# Side-chain replacements in a minibinder for a YdaS family protein

A tyrosine near the target's C-terminus stood out in the binding site, offering a broad aromatic surface among hydrophobic and charged neighbours. The target was a YdaS family helix-turn-helix protein from Comamonadaceae, and the binder a helical miniprotein of 70 residues.

Target sequence: MEHLHHPSRAAIDRAIKALGSQTALAHACGKAQGHVSHWIKVGRIPAEYCPAVERATHAHGEMVICEDLCQDEPWRRIPDKAWPNPKGRPVLDYAMRERVKEAA

Starting binder: SREEFERLRERAIRLVERVSREGYPENAEELRLAQNALAAGQASPEFTDRNAFIYQQALDIISIIEEQQQ

In silico complex, binder last:
């Protein structure tokens, strides 16, 4: 069903709200606002920026996690006491990513 | 060479996979080999933006280990 064809969009909207603006989201990712506008239109933040967004949203009082921001990638958590999420630092499992690609 | 680059990329992927499943390595030789491979891969003319996150994740793991051991 295509009714929810952008499931990550709700998480992206939450992140923008937590950070205050699209420009603030872009700053957290080291990018310009135009990149963020594109990501909103496609309904997906590239996976490589999702950890930065998770960290920044926590600093602003409402953490939005990588698994919600980019729901089609094989996220894993590794121990890192310095990371604000108690489940650990988010990483992409590229070995699993290759297996999922082949299965599809 | 492209072949050498792919081997270096594979080492970065395996480090992240191992830490994801088993936690941080206790073997100092494995860590040192991973550091050398990451430096070589990032210096390669074959390095692209598409591989940057693979290497960044591995570098983050090494930084965590180094901070904990220092």
């Amino acid at each position: 069903m295509e009714h929810l064809h952008h499931p990550s969009r709700a998480a992206i909207d939450r992140a923008i709200k937590a950070l205050g603006s699209q420009t603030a989201l872009a700053h957290a990712c080291g990018k310009a606002q135009g990149h963020v506008s594109h990501w909103i239109k496609v309904g997906r933040i590239p996976a490589e920026y999702c950890p930065a967004v998770e960290r920044a949203t926590h600093a602003h009082g409402e953490m939005v996690i990588c698994e919600d921001l980019c729901q089609d990638e094989p996220w894993r958590r590794i121990p890192d006491k310095a990371w604000p999420n108690p489940k650990g630092r988010p990483v992409l499992d590229y070995a699993m990513r290759e297996r999922v690609k082949e299965a599809a | 060479s492209r072949e050498e680059f792919e081997r270096l990329r594979e080492r970065a992927i395996r480090l992240v996979e191992r830490v994801s499943r088993e936690g941080y390595p206790e073997n100092a030789e494995e860590l040192r080999l991973a550091q050398n491979a990451l430096a070589a891969g990032q210096a390669s003319p074959e390095f692209t933006d598409r591989n940057a996150f693979i290497y960044q994740q591995a570098l983050d793991i090494i930084s965590i280990i180094e901070e904990q051991q220092q």

The structures and outcomes here were all computed, and no binding was measured. Each step was made on the best design so far, called the baseline, and compared with it.

In the starting model, binder helix 1 lay against the target's Arg76, Ile78, Val91, Tyr94 and Ala95. Helix 3 ran from target Glu48 and Pro51, past Leu92 and Val91, to Arg89 and Asp80.

## Step 1: V19K

Val19, on binder helix 1, rested against target Ile78. Relative to the starting design, V19K made the miniprotein a better predicted binder, and the variant became the baseline.

Lys19 itself made no lasting contact, but the binder shifted on the target. Its Ile13 left target Tyr94 and Ala95, and its Val16 left Val91. Meanwhile, Glu30, Leu33 and Ala37 of binder helix 2 met target Ile78, Asp93 and Tyr94, respectively. Putting a charge in place of a hydrophobic contact probably disfavoured the old pose and let helix 2 engage.

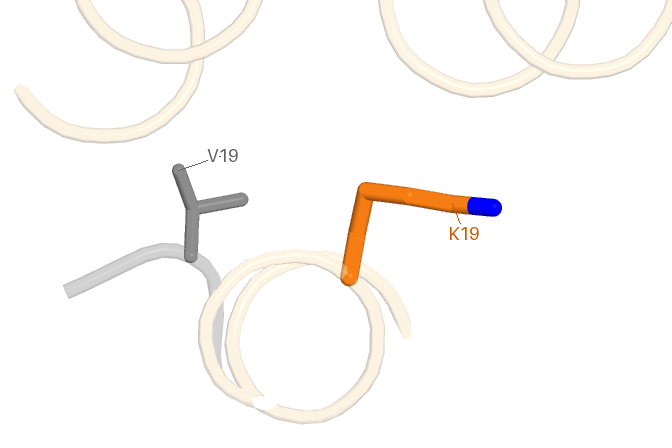
V19K with the old binder laid onto the new pose, the old side chain gray and the new one orange; target residues, blue in other close-ups, were too distant to draw. Here and below, any dashes link polar atoms that lie close in one sampled model; the text counts only contacts that most of the models share.

## Step 2: D60E

Asp60, on binder helix 3, lay against target Arg89 and formed a salt bridge with it. According to the prediction, the D60E variant bound much as the baseline did, so Asp60 stayed. Glutamate preserved both interactions, while binder Arg32 came near the similarly charged target Arg76. The bridge apparently tolerated either length of acid.

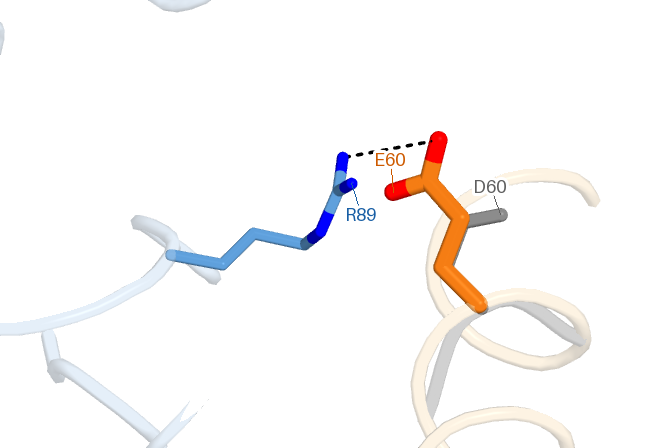
D60E beside target Arg89.

## Step 3: Y24F

Tyr24, in a binder loop, had originally touched target Pro79 and hydrogen-bonded to its backbone, but had no stable partner in the new pose. The computed binding call for Y24F was essentially no change, and tyrosine was retained. Phe24 found no partner either, which suggested that the hydroxyl no longer had a role at the interface.

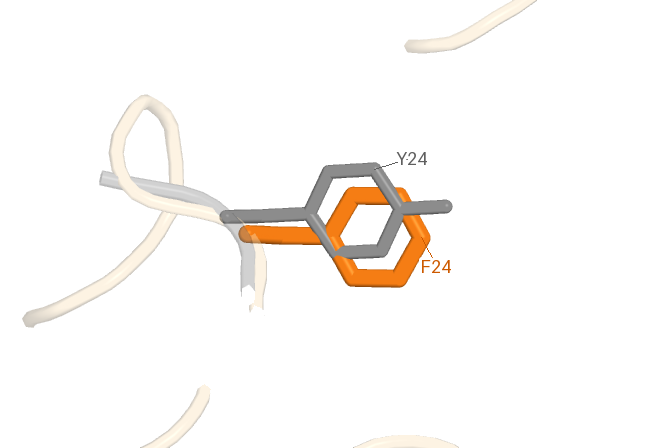
Y24F, with no target residue near enough to draw.

## Step 4: I54R

Ile54, on binder helix 3, sat against target Tyr94. Once I54R was in place, the binder was predicted to hold the target more tightly, and the replacement was carried forward.

Arg54 still lay on Tyr94, although it brought a positive charge close to target Arg97. A long, flexible side chain with a cationic tip can sit favourably along an aromatic ring, and this may have outweighed the repulsion.

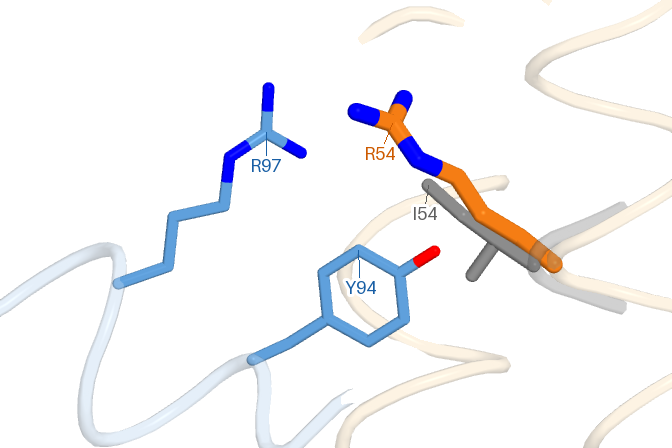
I54R with target Tyr94 and Arg97.

## Step 5: I64V

Ile64, late in binder helix 3, touched target Ile78 and Asp80. With I64V on the binder, modelled affinity roughly matched the baseline, which kept its isoleucine. Valine reached the same partners, while binder Leu33 lost touch with target Ile78 and binder Glu29 approached target Asp93. Isoleucine's extra carbon seemed to contribute little.

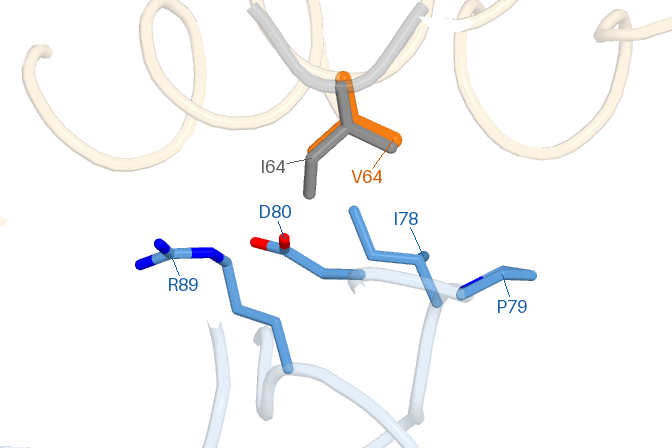
I64V among target Ile78, Pro79, Asp80 and Arg89.

## Step 6: Q57M

Gln57, on binder helix 3, leaned on target Val91 and hydrogen-bonded to the backbone of Leu92. Relative to the baseline, Q57M gave an equivalent binder in the prediction and was not kept.

Methionine gave up the hydrogen bond but spread over target Val91, Leu92 and Tyr94. Binder Phe53 also reached target Ala47, and binder Glu29 neared target Asp93. The added hydrophobic contact may have roughly paid for the lost bond.

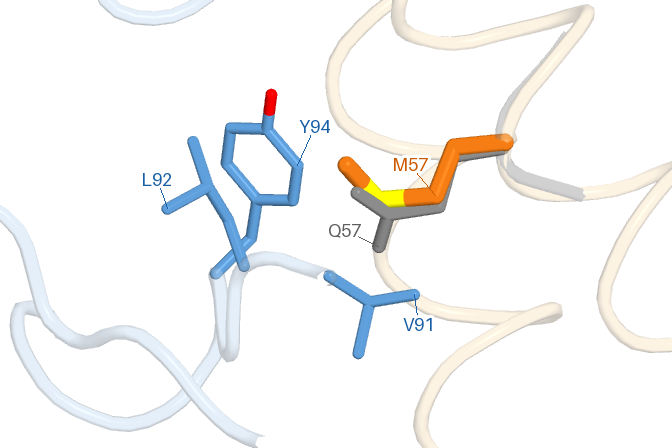
Q57M with target Val91, Leu92 and Tyr94.

## Step 7: R54Y

Binder Arg54 lay on target Tyr94, near the positive charge of Arg97. The R54Y variant was predicted to bind worse than the baseline, so arginine remained.

Tyr54 still touched Tyr94, and binder Arg50 gained salt bridges to target Glu48 and Glu73, but binder Ala37 came away from Tyr94. The rigid ring may have disturbed how helices 2 and 3 shared the target tyrosine, at a cost the new bridges did not cover.

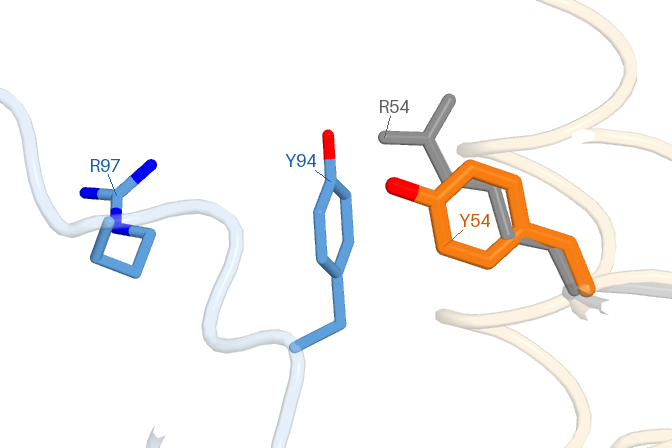
R54Y with target Tyr94 and Arg97.

## Step 8: E30L/F47V

Glu30, on binder helix 2, rested on target Ile78, while Phe47, in a binder loop, had no consistent contact with the target. The predicted binding call for E30L/F47V was a gain, and both replacements entered the baseline.

Leu30 stayed on Ile78, and Val47 remained without a partner. Binder Leu33 slipped off Ile78, and binder Glu29 moved near target Asp93. Leucine plausibly suited a hydrophobic neighbour better than glutamate had, but neither replacement was tested alone, so the credit belonged to the pair.

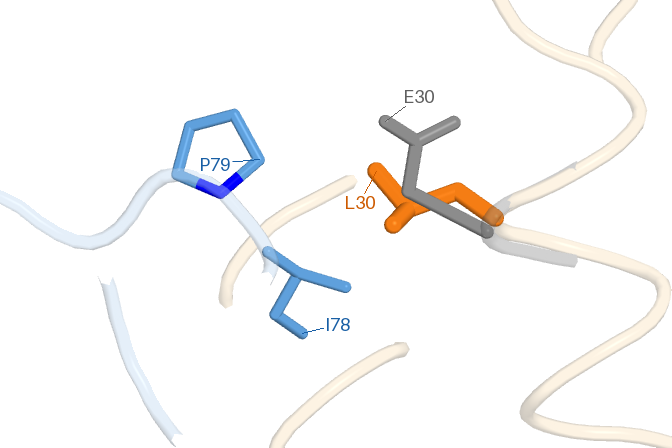
E30L with target Ile78 and Pro79.

## Step 9: R50Q

Arg50, on binder helix 3, lay against target Glu48 and close to Arg97. With R50Q in place, the binder was expected to bind about as before, and the baseline stood. Gln50 kept the Glu48 contact without a charge beside Arg97, and binder Glu29 drew away from target Asp93. Easing these like-charge pairings brought no evident benefit, but the positive charge also appeared dispensable.

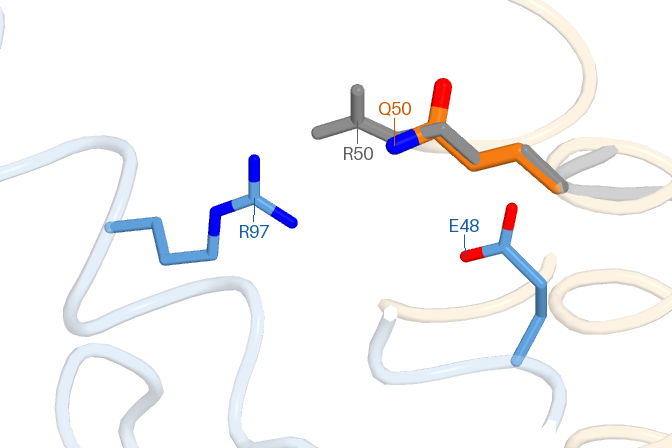
R50Q with target Glu48 and Arg97.

## Step 10: E29D

Glu29, on binder helix 2, formed a salt bridge with target Arg76 while sitting near the acidic Asp93. For variant E29D, computed affinity was level with the baseline, so Glu29 stayed. The shorter aspartate held the bridge and avoided Asp93, again suggesting that this repulsion cost little.

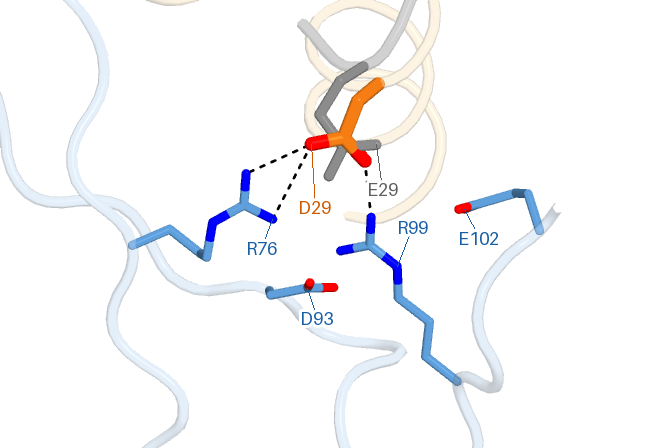
E29D with target Arg76, Asp93, Arg99 and Glu102.

## Step 11: R50M

Binder Arg50 still touched target Glu48, with Arg97 nearby. Relative to the baseline, R50M produced a poorer predicted binder and was dropped.

Met50 contacted target Glu48 and Tyr94, and binder Glu29 moved away from target Asp93, so the contacts alone did not explain the loss. Since neutral glutamine had been tolerated, the position probably needed a polar tip beside Glu48, whether charged or not.

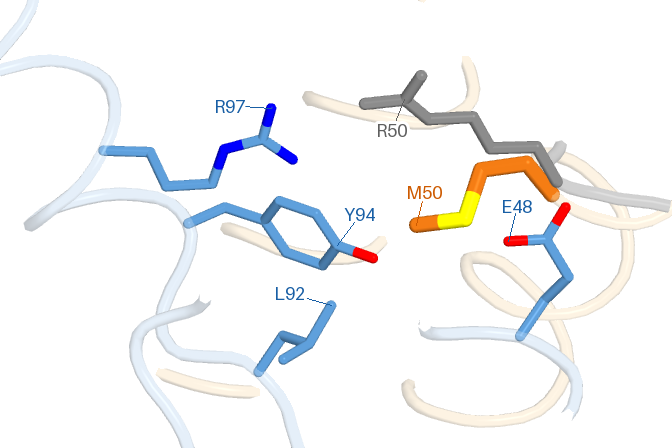
R50M among target Glu48, Leu92, Tyr94 and Arg97.

## Step 12: Q57D

Binder Gln57 met the target at Val91 and through its hydrogen bond to the Leu92 backbone. According to the prediction, the Q57D variant bound less well than the baseline, and glutamine was retained.

Asp57 kept both interactions and also touched and hydrogen-bonded to target Tyr94. Binder Phe53 reached target Ala47, while binder Arg50 came near target Arg44. Glutamine and methionine had both served here, so the likely penalty was stripping water from a carboxylate in largely hydrophobic surroundings.

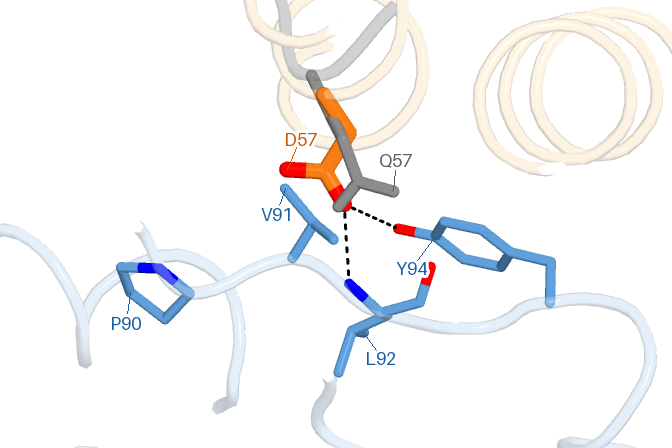
Q57D with target Pro90, Val91, Leu92 and Tyr94.

## Step 13: D49N

Asp49, early in binder helix 3, formed a salt bridge with target Lys31 and lay hydrogen-bonded against target Tyr49. The modelled binding call for D49N was a loss, leaving the baseline unchanged.

Asparagine preserved the interactions with Tyr49 and lost only the bridge. Because the two side chains have nearly the same shape, this pointed to the charge pairing with Lys31 as the important feature.

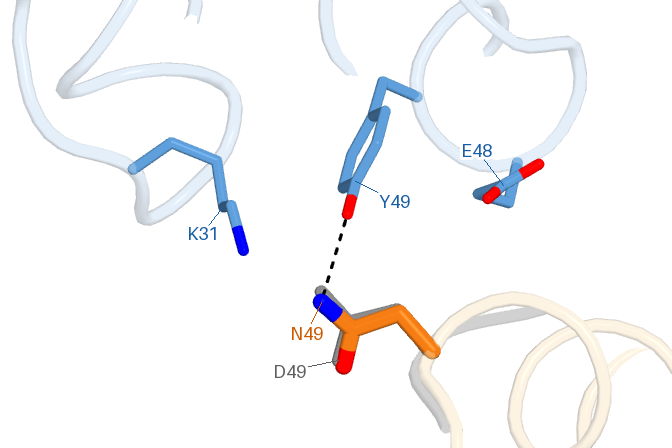
D49N with target Lys31, Glu48 and Tyr49.

## Step 14: N36A

Asn36, on binder helix 2, only grazed target Tyr94 and Ala95. Once N36A was made, the binder was predicted to bind much as before, and asparagine stayed. Alanine brushed the same residues just as lightly, so the amide probably added little at this edge of the interface.

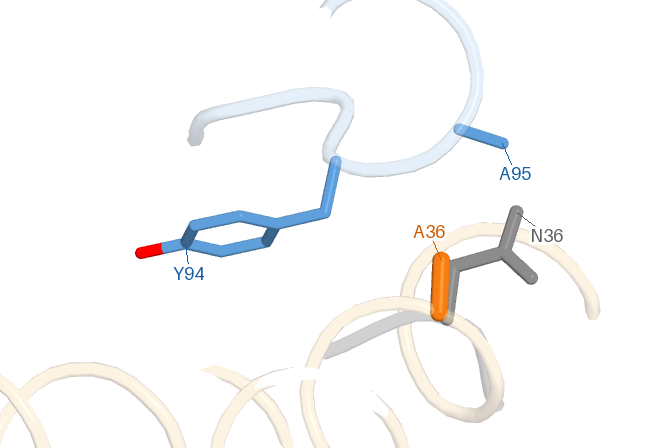
N36A near target Tyr94 and Ala95.

## Step 15: R54K

Binder Arg54 rested on target Tyr94, close to Arg97. With R54K on the binder, predicted affinity about matched the baseline, and arginine was kept. Lysine maintained the Tyr94 contact without the close approach to Arg97. This suggested that length, flexibility and positive charge mattered more than arginine's particular head group.

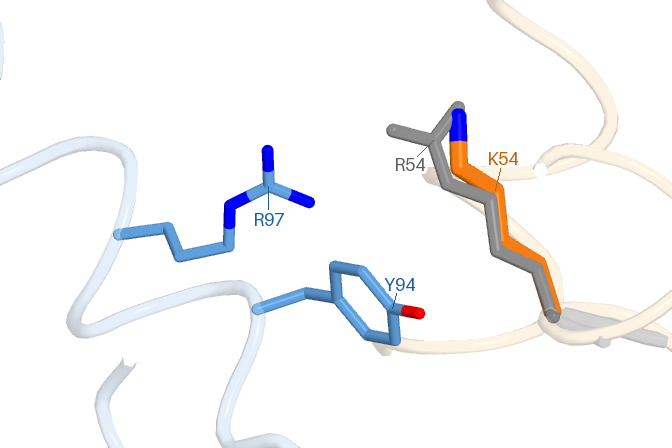
R54K with target Tyr94 and Arg97.

## Step 16: R54Y

Binder Arg54, against target Tyr94 and near Arg97, was again replaced by tyrosine, now in a design carrying E30L/F47V. Relative to this baseline, R54Y gave a poorer binder in the model and was set aside.

As before, Tyr54 touched target Tyr94, binder Arg50 bridged to target Glu48 and Glu73, and binder Ala37 lost Tyr94. The recurrence suggested a local problem around the target tyrosine, which the intervening replacements had not relieved.

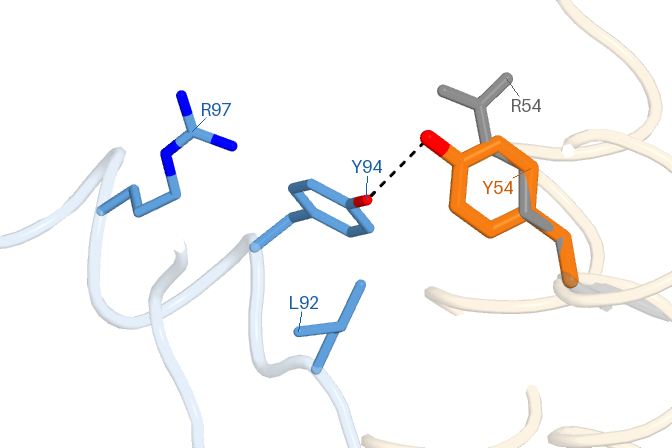
R54Y with target Leu92, Tyr94 and Arg97.

## The resulting design: V19K/E30L/F47V/I54R

The best design was the one reached in step 8. It was predicted to bind far better than the starting design, and its interface was modelled with confidence.

Final binder: SREEFERLRERAIRLVERKSREGYPENAELLRLAQNALAAGQASPEVTDRNAFRYQQALDIISIIEEQQQ

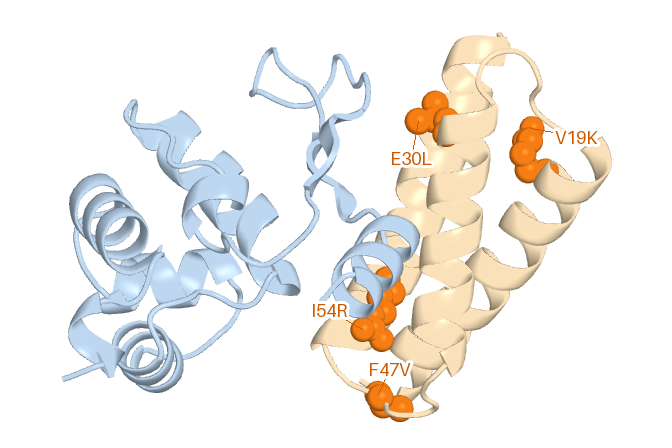
The whole final complex, with the target pale blue, the binder pale orange and the side chains changed by V19K/E30L/F47V/I54R as orange spheres.

## What this target wanted from a binder

The predictions favoured an interface carried by binder helices 2 and 3, a pose that appeared when lysine replaced valine at position 19. Its core was largely hydrophobic. Binder Phe53 covered target Glu48, Pro51 and Leu92, and binder Leu30, Ile61 and Ile64 gathered around target Ile78. Binder Ala37 and Ala40 lay against target Tyr94, with binder Leu33 on the adjacent Asp93. Valine also served at 64, Leu30 was favoured only as tested with Val47, and the rest of this group was never varied.

Around that core, the models preferred a long, positive side chain at binder position 54, against target Tyr94, and an uncharged one at 57, beside target Val91 and Leu92. They favoured a polar residue at binder position 50, next to target Glu48, and an acid at 49 to pair with target Lys31. Either acid served at binder positions 29 and 60, facing target Arg76 and Arg89.

The binder residues to avoid, by these predictions, were tyrosine or isoleucine at 54, aspartate at 57, methionine at 50 and asparagine at 49. Several of those added contacts and still lowered predicted binding, so matching charge and polarity to the local surface appeared to matter more than touching more of it.